Self-test: an antibody against a MarR family transcriptional regulator

Target, a MarR family transcriptional regulator from Bacteria: MEIDKVSLLILSILQESNATRPGTGMTLREIANEVNLSADRTYALITVSRKVWAMRDMGYVTSKLKTNKADMFYISAKGKEIREVLLSEE
Starting antibody Fv, VH then VL: VH: EVQLVQSGAEVKKPGASVKVSCKASGYGSDGGQISWVRQAPGQRLEWMGYIAKLYGWKKYNEKFTGRVTITRDTSASTAYMELSSLRSEDTAVYYCARYTARIIGGRRIATDYWGQGTLVTVSS VL: DIQMTQSPSSLSASVGDRVTITCRASQDIDNYLNWYQQKPGKAPKLLLYYADSLQSGVPSRFSGSGSGTDYTLTISSLQPEDFATYFCQQRDNTPYTFGGGTKVEIK

The prefixes H: and L: mark the antibody's heavy and light chains; residues without a prefix belong to the target. Numbering runs sequentially along each chain. MarR family proteins are bacterial regulators that bind DNA. Every structure and every outcome below is computed: the changes in binding are forecasts, not measurements.

The modelled site joins two stretches of the target. One runs from Lys5 through Leu8, Leu9 and Glu16 to the loop at Asn18 and Arg21. The other is the helix from Lys80 to Ser88, ending near Glu90. The surface is therefore greasy in places and strongly charged in others. In the starting model, H:Tyr55 and H:Trp57 cover Lys5 and Leu8, H:Lys59 pairs with Glu16, H:Arg108 pairs with Glu81, and L:Asp30 and L:Asp92 pair with Lys80.

The starting design is the first baseline. How does the variant H:Y55L/L:Y32W, with one mutation in CDR-H2 and one in CDR-L1, compare with it?
Result: It is far less likely to bind, by the model, so the baseline stays. H:Tyr55 packs on Lys5 and Leu8 and hydrogen-bonds to the backbone of Lys5, while L:Tyr32 packs on Lys80 and Glu84. Neither new side chain is placed reliably. Leucine has no hydroxyl to keep the Lys5 bond, which may contribute, but the two mutations are not separated.

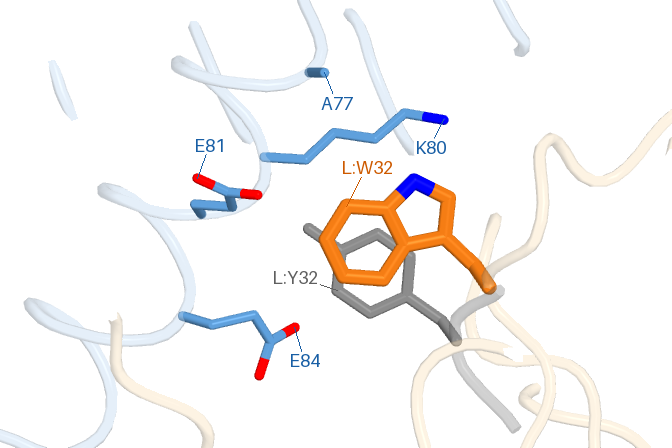
Close-up of L:Y32W, with the old side chain gray, the new one orange, and the target's Ala77, Lys80, Glu81 and Glu84 blue. Throughout, dashed lines are the polar contacts of just the one model drawn; a bond that most other predictions lack is treated as absent in the text.

What happens with H:W57A/L:T94S, which shortens a CDR-H2 side chain and trims one in CDR-L3?
Result: The pair is predicted to be beneficial, and both mutations carry forward into the new baseline. H:Trp57 packed on Lys5, Leu8 and Leu9; H:Ala57 has no steady contact. L:Thr94 only grazed Glu16, whereas the backbone of L:Ser94 hydrogen-bonds to Asn18. The antibody also shifts, and H:Tyr50 now packs on Glu16 and hydrogen-bonds to Glu16 and Arg83. Losing the bulky tryptophan may permit that shift, though the pair alone cannot show which mutation helps.

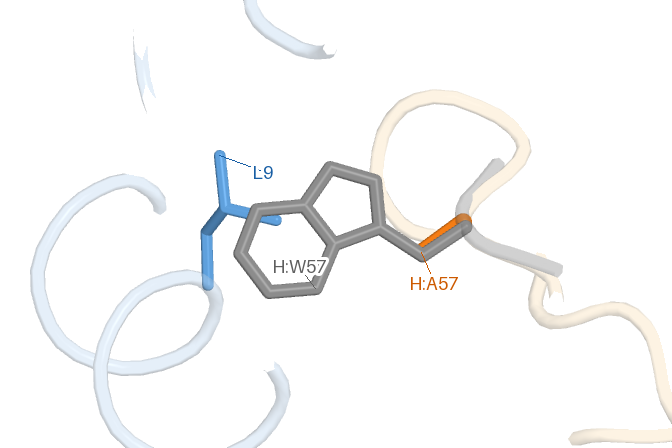
Close-up of H:W57A, with the old binder laid onto the new pose and the target's Leu9 drawn.

Is H:I103V/L:D28G, in CDR-H3 and CDR-L1, an improvement on the new baseline?
Result: No; the variant scores far below it in the model and is dropped. H:Ile103 packs on Glu81 and Val85, but H:Val103 keeps only Glu81, plausibly because valine is smaller. At L:28 the backbone hydrogen bond to Arg21 survives. H:Tyr50 also loses its hydrogen bonds to Glu16 and Arg83. The share owed to each mutation is unknown.

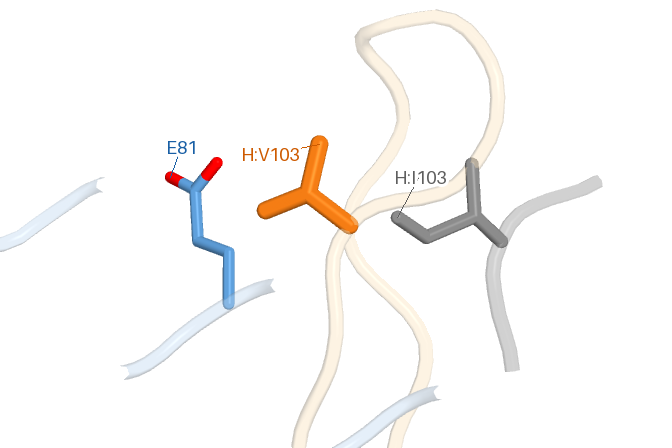
Close-up of H:I103V, with the old binder laid onto the new pose and the target's Glu81 drawn.

How does H:I34F, a larger and aromatic side chain in CDR-H1, fare?
Result: It is a better predicted binder than the baseline, and H:Phe34 is kept. Neither isoleucine nor phenylalanine steadily touches the target here, and H:Tyr50 even loses its hydrogen bond to Glu16. The contacts do not explain the gain; an effect within the antibody itself is possible but not shown.

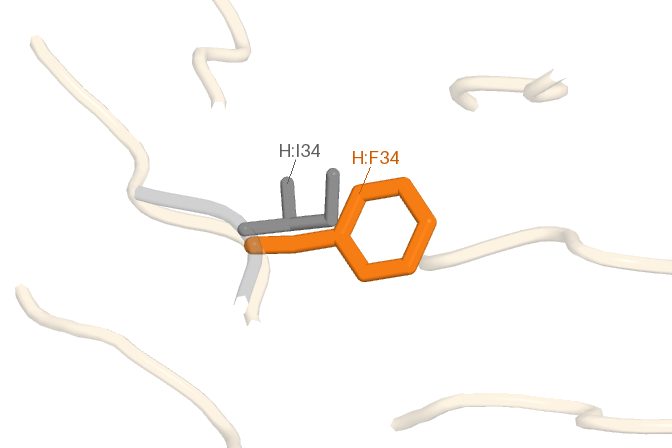
Close-up of H:I34F, with no target residue close enough to be drawn.

With H:Ala57 and H:Phe34 in place, what does L:S94T do in CDR-L3?
Result: This single mutation is predicted to impair binding severely, so L:Ser94 stays. The backbone hydrogen bond from L:Ser94 to Asn18 disappears, and L:Thr94 merely brushes Glu16. The pose moves as well: H:Tyr50 no longer packs on Glu16, and H:Leu54 leaves Lys5 and Leu8. Threonine's extra bulk may disfavor the closer fit.

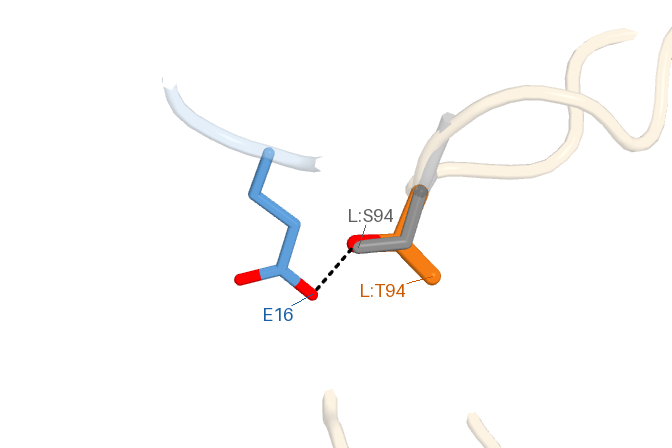
Close-up of L:S94T, with the old binder laid onto the new pose and the target's Glu16 drawn.

Two CDR-H3 threonines change in H:T100S/H:T111V. Is the variant better or worse than the baseline?
Result: Far worse, by the model's prediction, and it is not kept. H:Ser100 gains a hydrogen bond to Ser88, which H:Thr100 only grazed, and H:Arg102 gains contacts with Glu84, Val85 and Ser88. Against that, H:Tyr50 loses its bond to Arg83 and H:Ala101 loses its packing on Glu84. Residue H:111 has no steady target contact either way. These mixed changes do not clearly account for so large a drop, nor do they separate the mutations.

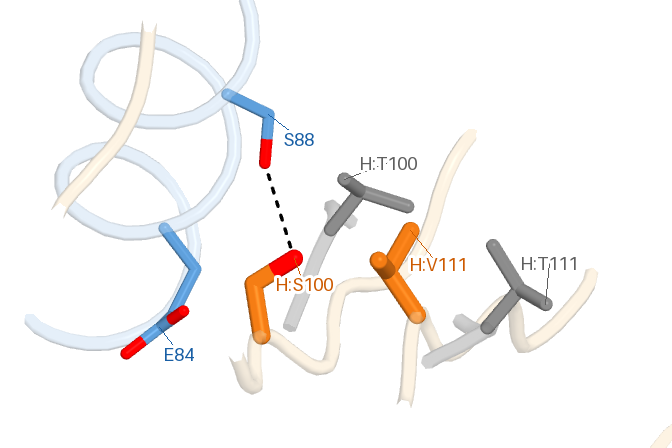
Close-up of H:T100S/H:T111V, with the target's Glu84 and Ser88 drawn.

L:N93I replaces a polar CDR-L3 side chain with a greasy one. Does the target tolerate it?
Result: The mutation is predicted to be strongly deleterious, so asparagine remains. L:Asn93 packs on Asn18 and hydrogen-bonds to Thr20; L:Ile93 keeps the packing but loses the bond. Isoleucine's side chain cannot form hydrogen bonds, a likely reason for at least part of the loss.

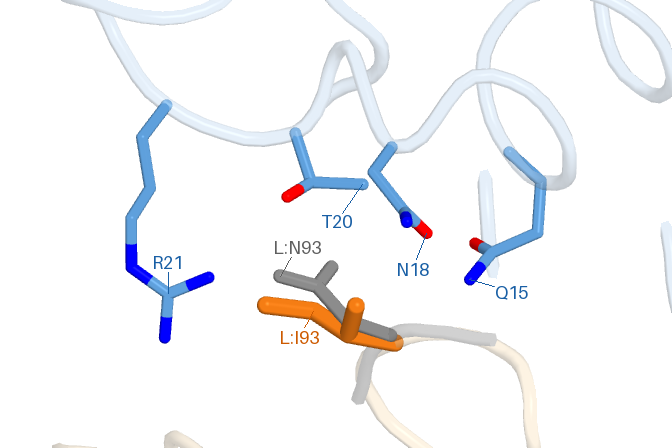
Close-up of L:N93I, with the target's Gln15, Asn18, Thr20 and Arg21 drawn.

Next door in CDR-L3, what does L:D92Y do?
Result: The variant scores far below the baseline in the model, and L:Asp92 stays. This aspartate forms salt bridges with Arg21 and Lys80, and its backbone hydrogen-bonds to Gln15 and Lys80. The tyrosine has no reliable modelled placement. It is also uncharged, so the likeliest cost is the loss of a negative charge facing two positive residues.

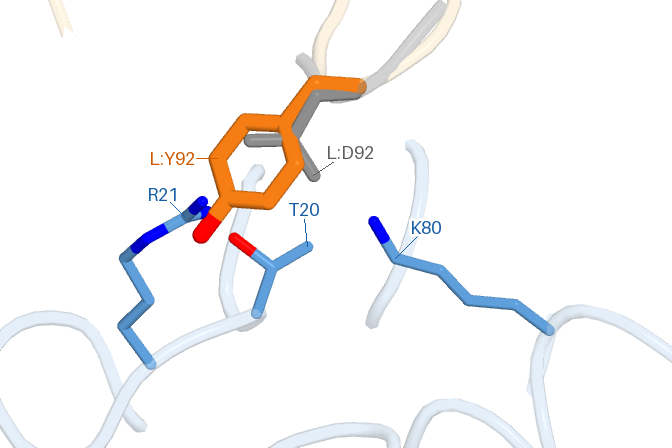
Close-up of L:D92Y, with the variant laid onto the earlier design's pose and the target's Thr20, Arg21 and Lys80 drawn.

What if both earlier positions revert together, as H:A57W/L:S94T, while H:Phe34 remains?
Result: By the model, this variant is much less likely to bind than the baseline, which is unchanged. H:Ala57 only grazes Leu9, while the backbone of L:Ser94 holds Asn18. Neither replacement is placed with confidence. Since L:S94T does great predicted harm by itself, this result cannot be pinned on the tryptophan.

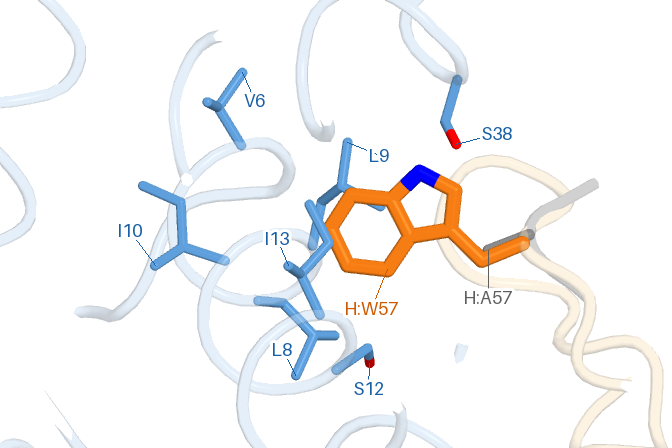
Close-up of H:A57W, with the variant laid onto the earlier design's pose and the target's Val6, Leu8, Leu9, Ile10, Ser12, Ile13 and Ser38 drawn.

Would a larger side chain in CDR-H3, H:A101Y, make a stronger predicted interface?
Result: It is a far poorer predicted binder, and alanine is retained. H:Ala101 packs on Glu84 and Val85, with a backbone hydrogen bond to Ser88. H:Tyr101 keeps all of this and adds Glu81. Yet the pose shifts, and packing is lost between H:Tyr50 and Glu16, H:Lys53 and Glu90, and H:Leu54 and Lys5. The added bulk probably costs more elsewhere than it earns locally.

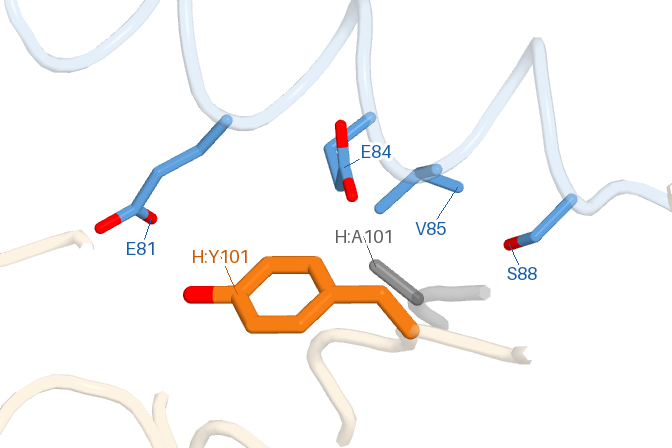
Close-up of H:A101Y, with the target's Glu81, Glu84, Val85 and Ser88 drawn.

How much does a small change in CDR-H1, H:G32S, matter?
Result: A great deal, according to the model, which ranks the variant far below the baseline; glycine stays. H:Gly32 makes only light contact with Leu87, Ser88 and Glu90, and H:Ser32 has no trustworthy placement. Serine adds a side chain where glycine has none, so crowding is possible, but the contacts do not settle it.

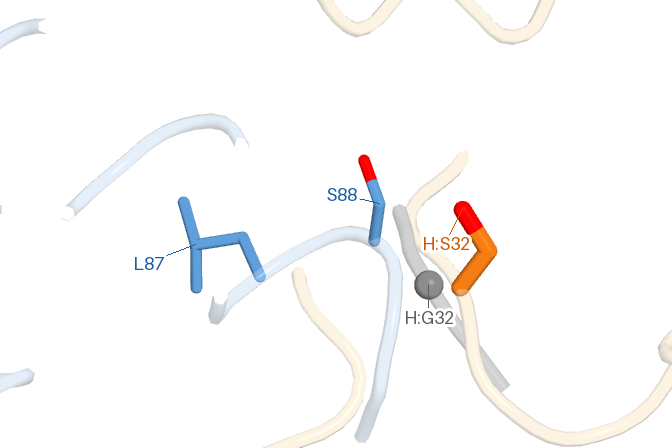
Close-up of H:G32S, with the variant laid onto the earlier design's pose and the target's Leu87 and Ser88 drawn.

H:Y50F keeps the aromatic ring in CDR-H2 but removes its hydroxyl. Is that enough?
Result: Not in the prediction: binding is expected to be heavily impaired, and tyrosine is kept. H:Tyr50 packs on Glu16 and hydrogen-bonds to Arg83. Phenylalanine cannot make that side-chain bond, which is the probable weakness, although its modelled placement is unreliable.

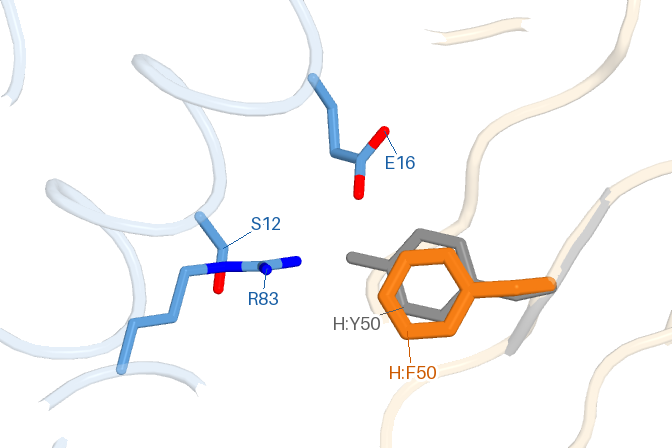
Close-up of H:Y50F, with the variant laid onto the earlier design's pose and the target's Ser12, Glu16 and Arg83 drawn.

At the same position, does leucine do any better, as H:Y50L?
Result: Leucine, too, is predicted to be strongly deleterious against the baseline, so H:Tyr50 remains. The same packing on Glu16 and hydrogen bond to Arg83 are at stake, and again the new side chain lacks a dependable pose. Like phenylalanine, leucine has no hydroxyl to replace the lost bond.

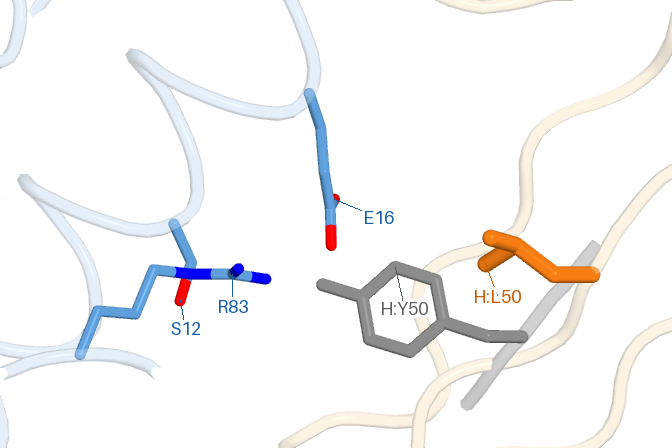
Close-up of H:Y50L, with the target's Ser12, Glu16 and Arg83 drawn.

H:Y55Q puts a polar, non-aromatic side chain in CDR-H2. What follows?
Result: The model places this variant far below the baseline, and the mutation is discarded. In the current pose H:Tyr55 packs on Lys5, Leu9, Ala39 and Asp40. No confident contacts are available for glutamine, but losing the broad aromatic ring is a reasonable explanation.

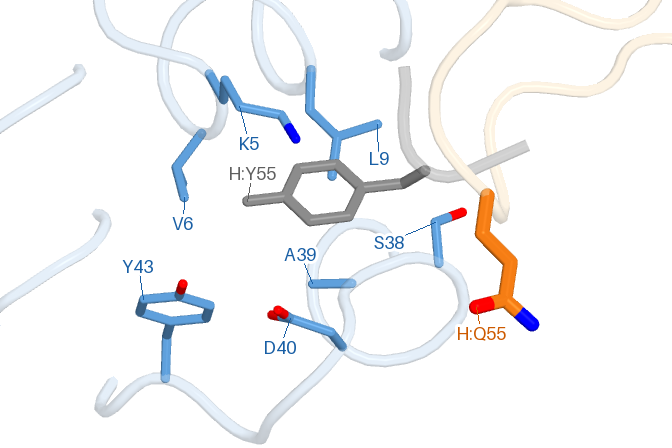
Close-up of H:Y55Q, with the variant laid onto the earlier design's pose and the target's Lys5, Val6, Leu9, Ser38, Ala39, Asp40 and Tyr43 drawn.

In CDR-H3, is H:Y99H/H:T100S neutral, helpful or harmful?
Result: Harmful, by prediction, though not drastically so; neither mutation is kept. Residue H:99 grazes Glu84 and Ser88 before and after, and H:100 does the same with Ser88. The contacts leave the decline unexplained, and the two effects cannot be told apart.

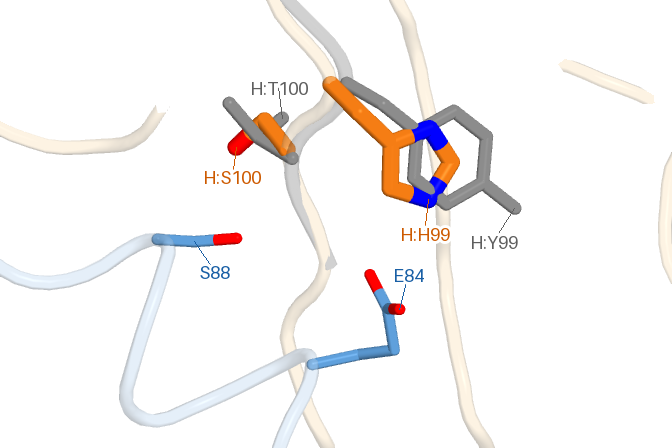
Close-up of H:Y99H/H:T100S, with the target's Glu84 and Ser88 drawn.

H:K59Y exchanges a positive charge in CDR-H2 for an aromatic ring. Does that suit a site containing Glu16?
Result: Yes, in the model: the mutation is predicted to improve binding, and H:Tyr59 joins the baseline. H:Lys59 packs on Glu16 and hydrogen-bonds to its backbone. H:Tyr59 keeps the packing but not the bond, while H:Tyr50 gains a hydrogen bond to Glu16. That new bond may offset the lost one.

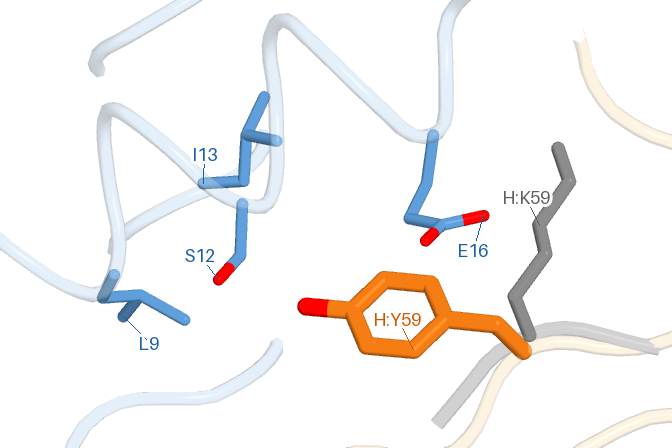
Close-up of H:K59Y, with the target's Leu9, Ser12, Ile13 and Glu16 drawn.

Can two light-chain tyrosines be replaced, as in L:Y32I/L:Y96H, in CDR-L1 and CDR-L3?
Result: The variant is a poorer predicted binder, so both tyrosines stay. L:Ile32 still packs on Lys80. L:Tyr96 packs on Glu16 and hydrogen-bonds to Gln15 and Glu16, whereas L:His96 keeps only the Glu16 bond. L:Asp30 gains a salt bridge with Lys80, evidently without compensating. The thinner contact at L:96 may matter, but the mutations were not tested separately.

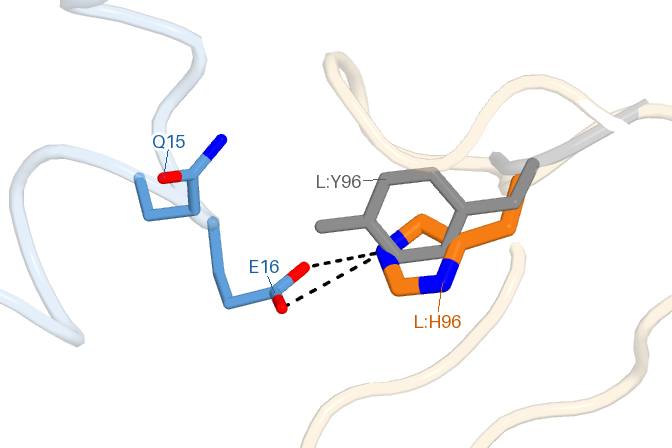
Close-up of L:Y96H, with the target's Gln15 and Glu16 drawn.

The overall best design combines H:I34F, H:W57A, H:K59Y and L:T94S, and is predicted to be a far better binder than the starting antibody.
Best design, VH then VL: VH: EVQLVQSGAEVKKPGASVKVSCKASGYGSDGGQFSWVRQAPGQRLEWMGYIAKLYGAKYYNEKFTGRVTITRDTSASTAYMELSSLRSEDTAVYYCARYTARIIGGRRIATDYWGQGTLVTVSS VL: DIQMTQSPSSLSASVGDRVTITCRASQDIDNYLNWYQQKPGKAPKLLLYYADSLQSGVPSRFSGSGSGTDYTLTISSLQPEDFATYFCQQRDNSPYTFGGGTKVEIK

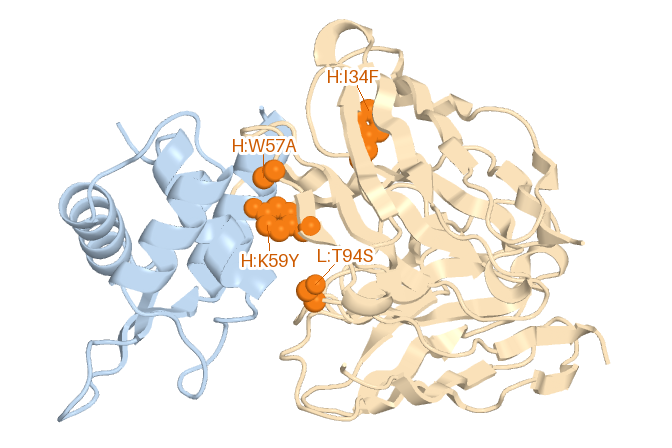
The whole final complex, with the target pale blue, the binder pale orange, and side chains that differ from the start shown as orange spheres.

What, then, does this target want from a binder? Around Glu16 and Arg83, the predictions favor tyrosine at H:50, where both replacements without a hydroxyl fare far worse, and tyrosine rather than lysine at H:59. Over Lys5 and Leu9 they favor tyrosine at H:55; glutamine fails there alone, and leucine fails only as part of a pair.

On the light chain, the predictions favor a negative charge at L:92 to face Arg21 and Lys80, a polar asparagine at L:93 to reach Thr20, and serine at L:94, whose backbone meets Asn18. Tyrosines at L:32 and L:96 look worth keeping, but they were changed only alongside other mutations.

Near the helix from Glu81 to Ser88, small residues are favored at H:32 and H:101. Isoleucine at H:103 is a tentative preference, and H:Arg108, which pairs with Glu81 and Glu84, was never varied. Phenylalanine at H:34 helps without touching the target. Alanine at H:57 belongs to the best design, but its own effect was never isolated.

What to avoid, on these predictions, is added bulk at H:101, a greasy side chain at L:93, loss of charge at L:92, and loss of the hydroxyl at H:50. An extra local contact is no guarantee of a better design if the rest of the interface shifts away.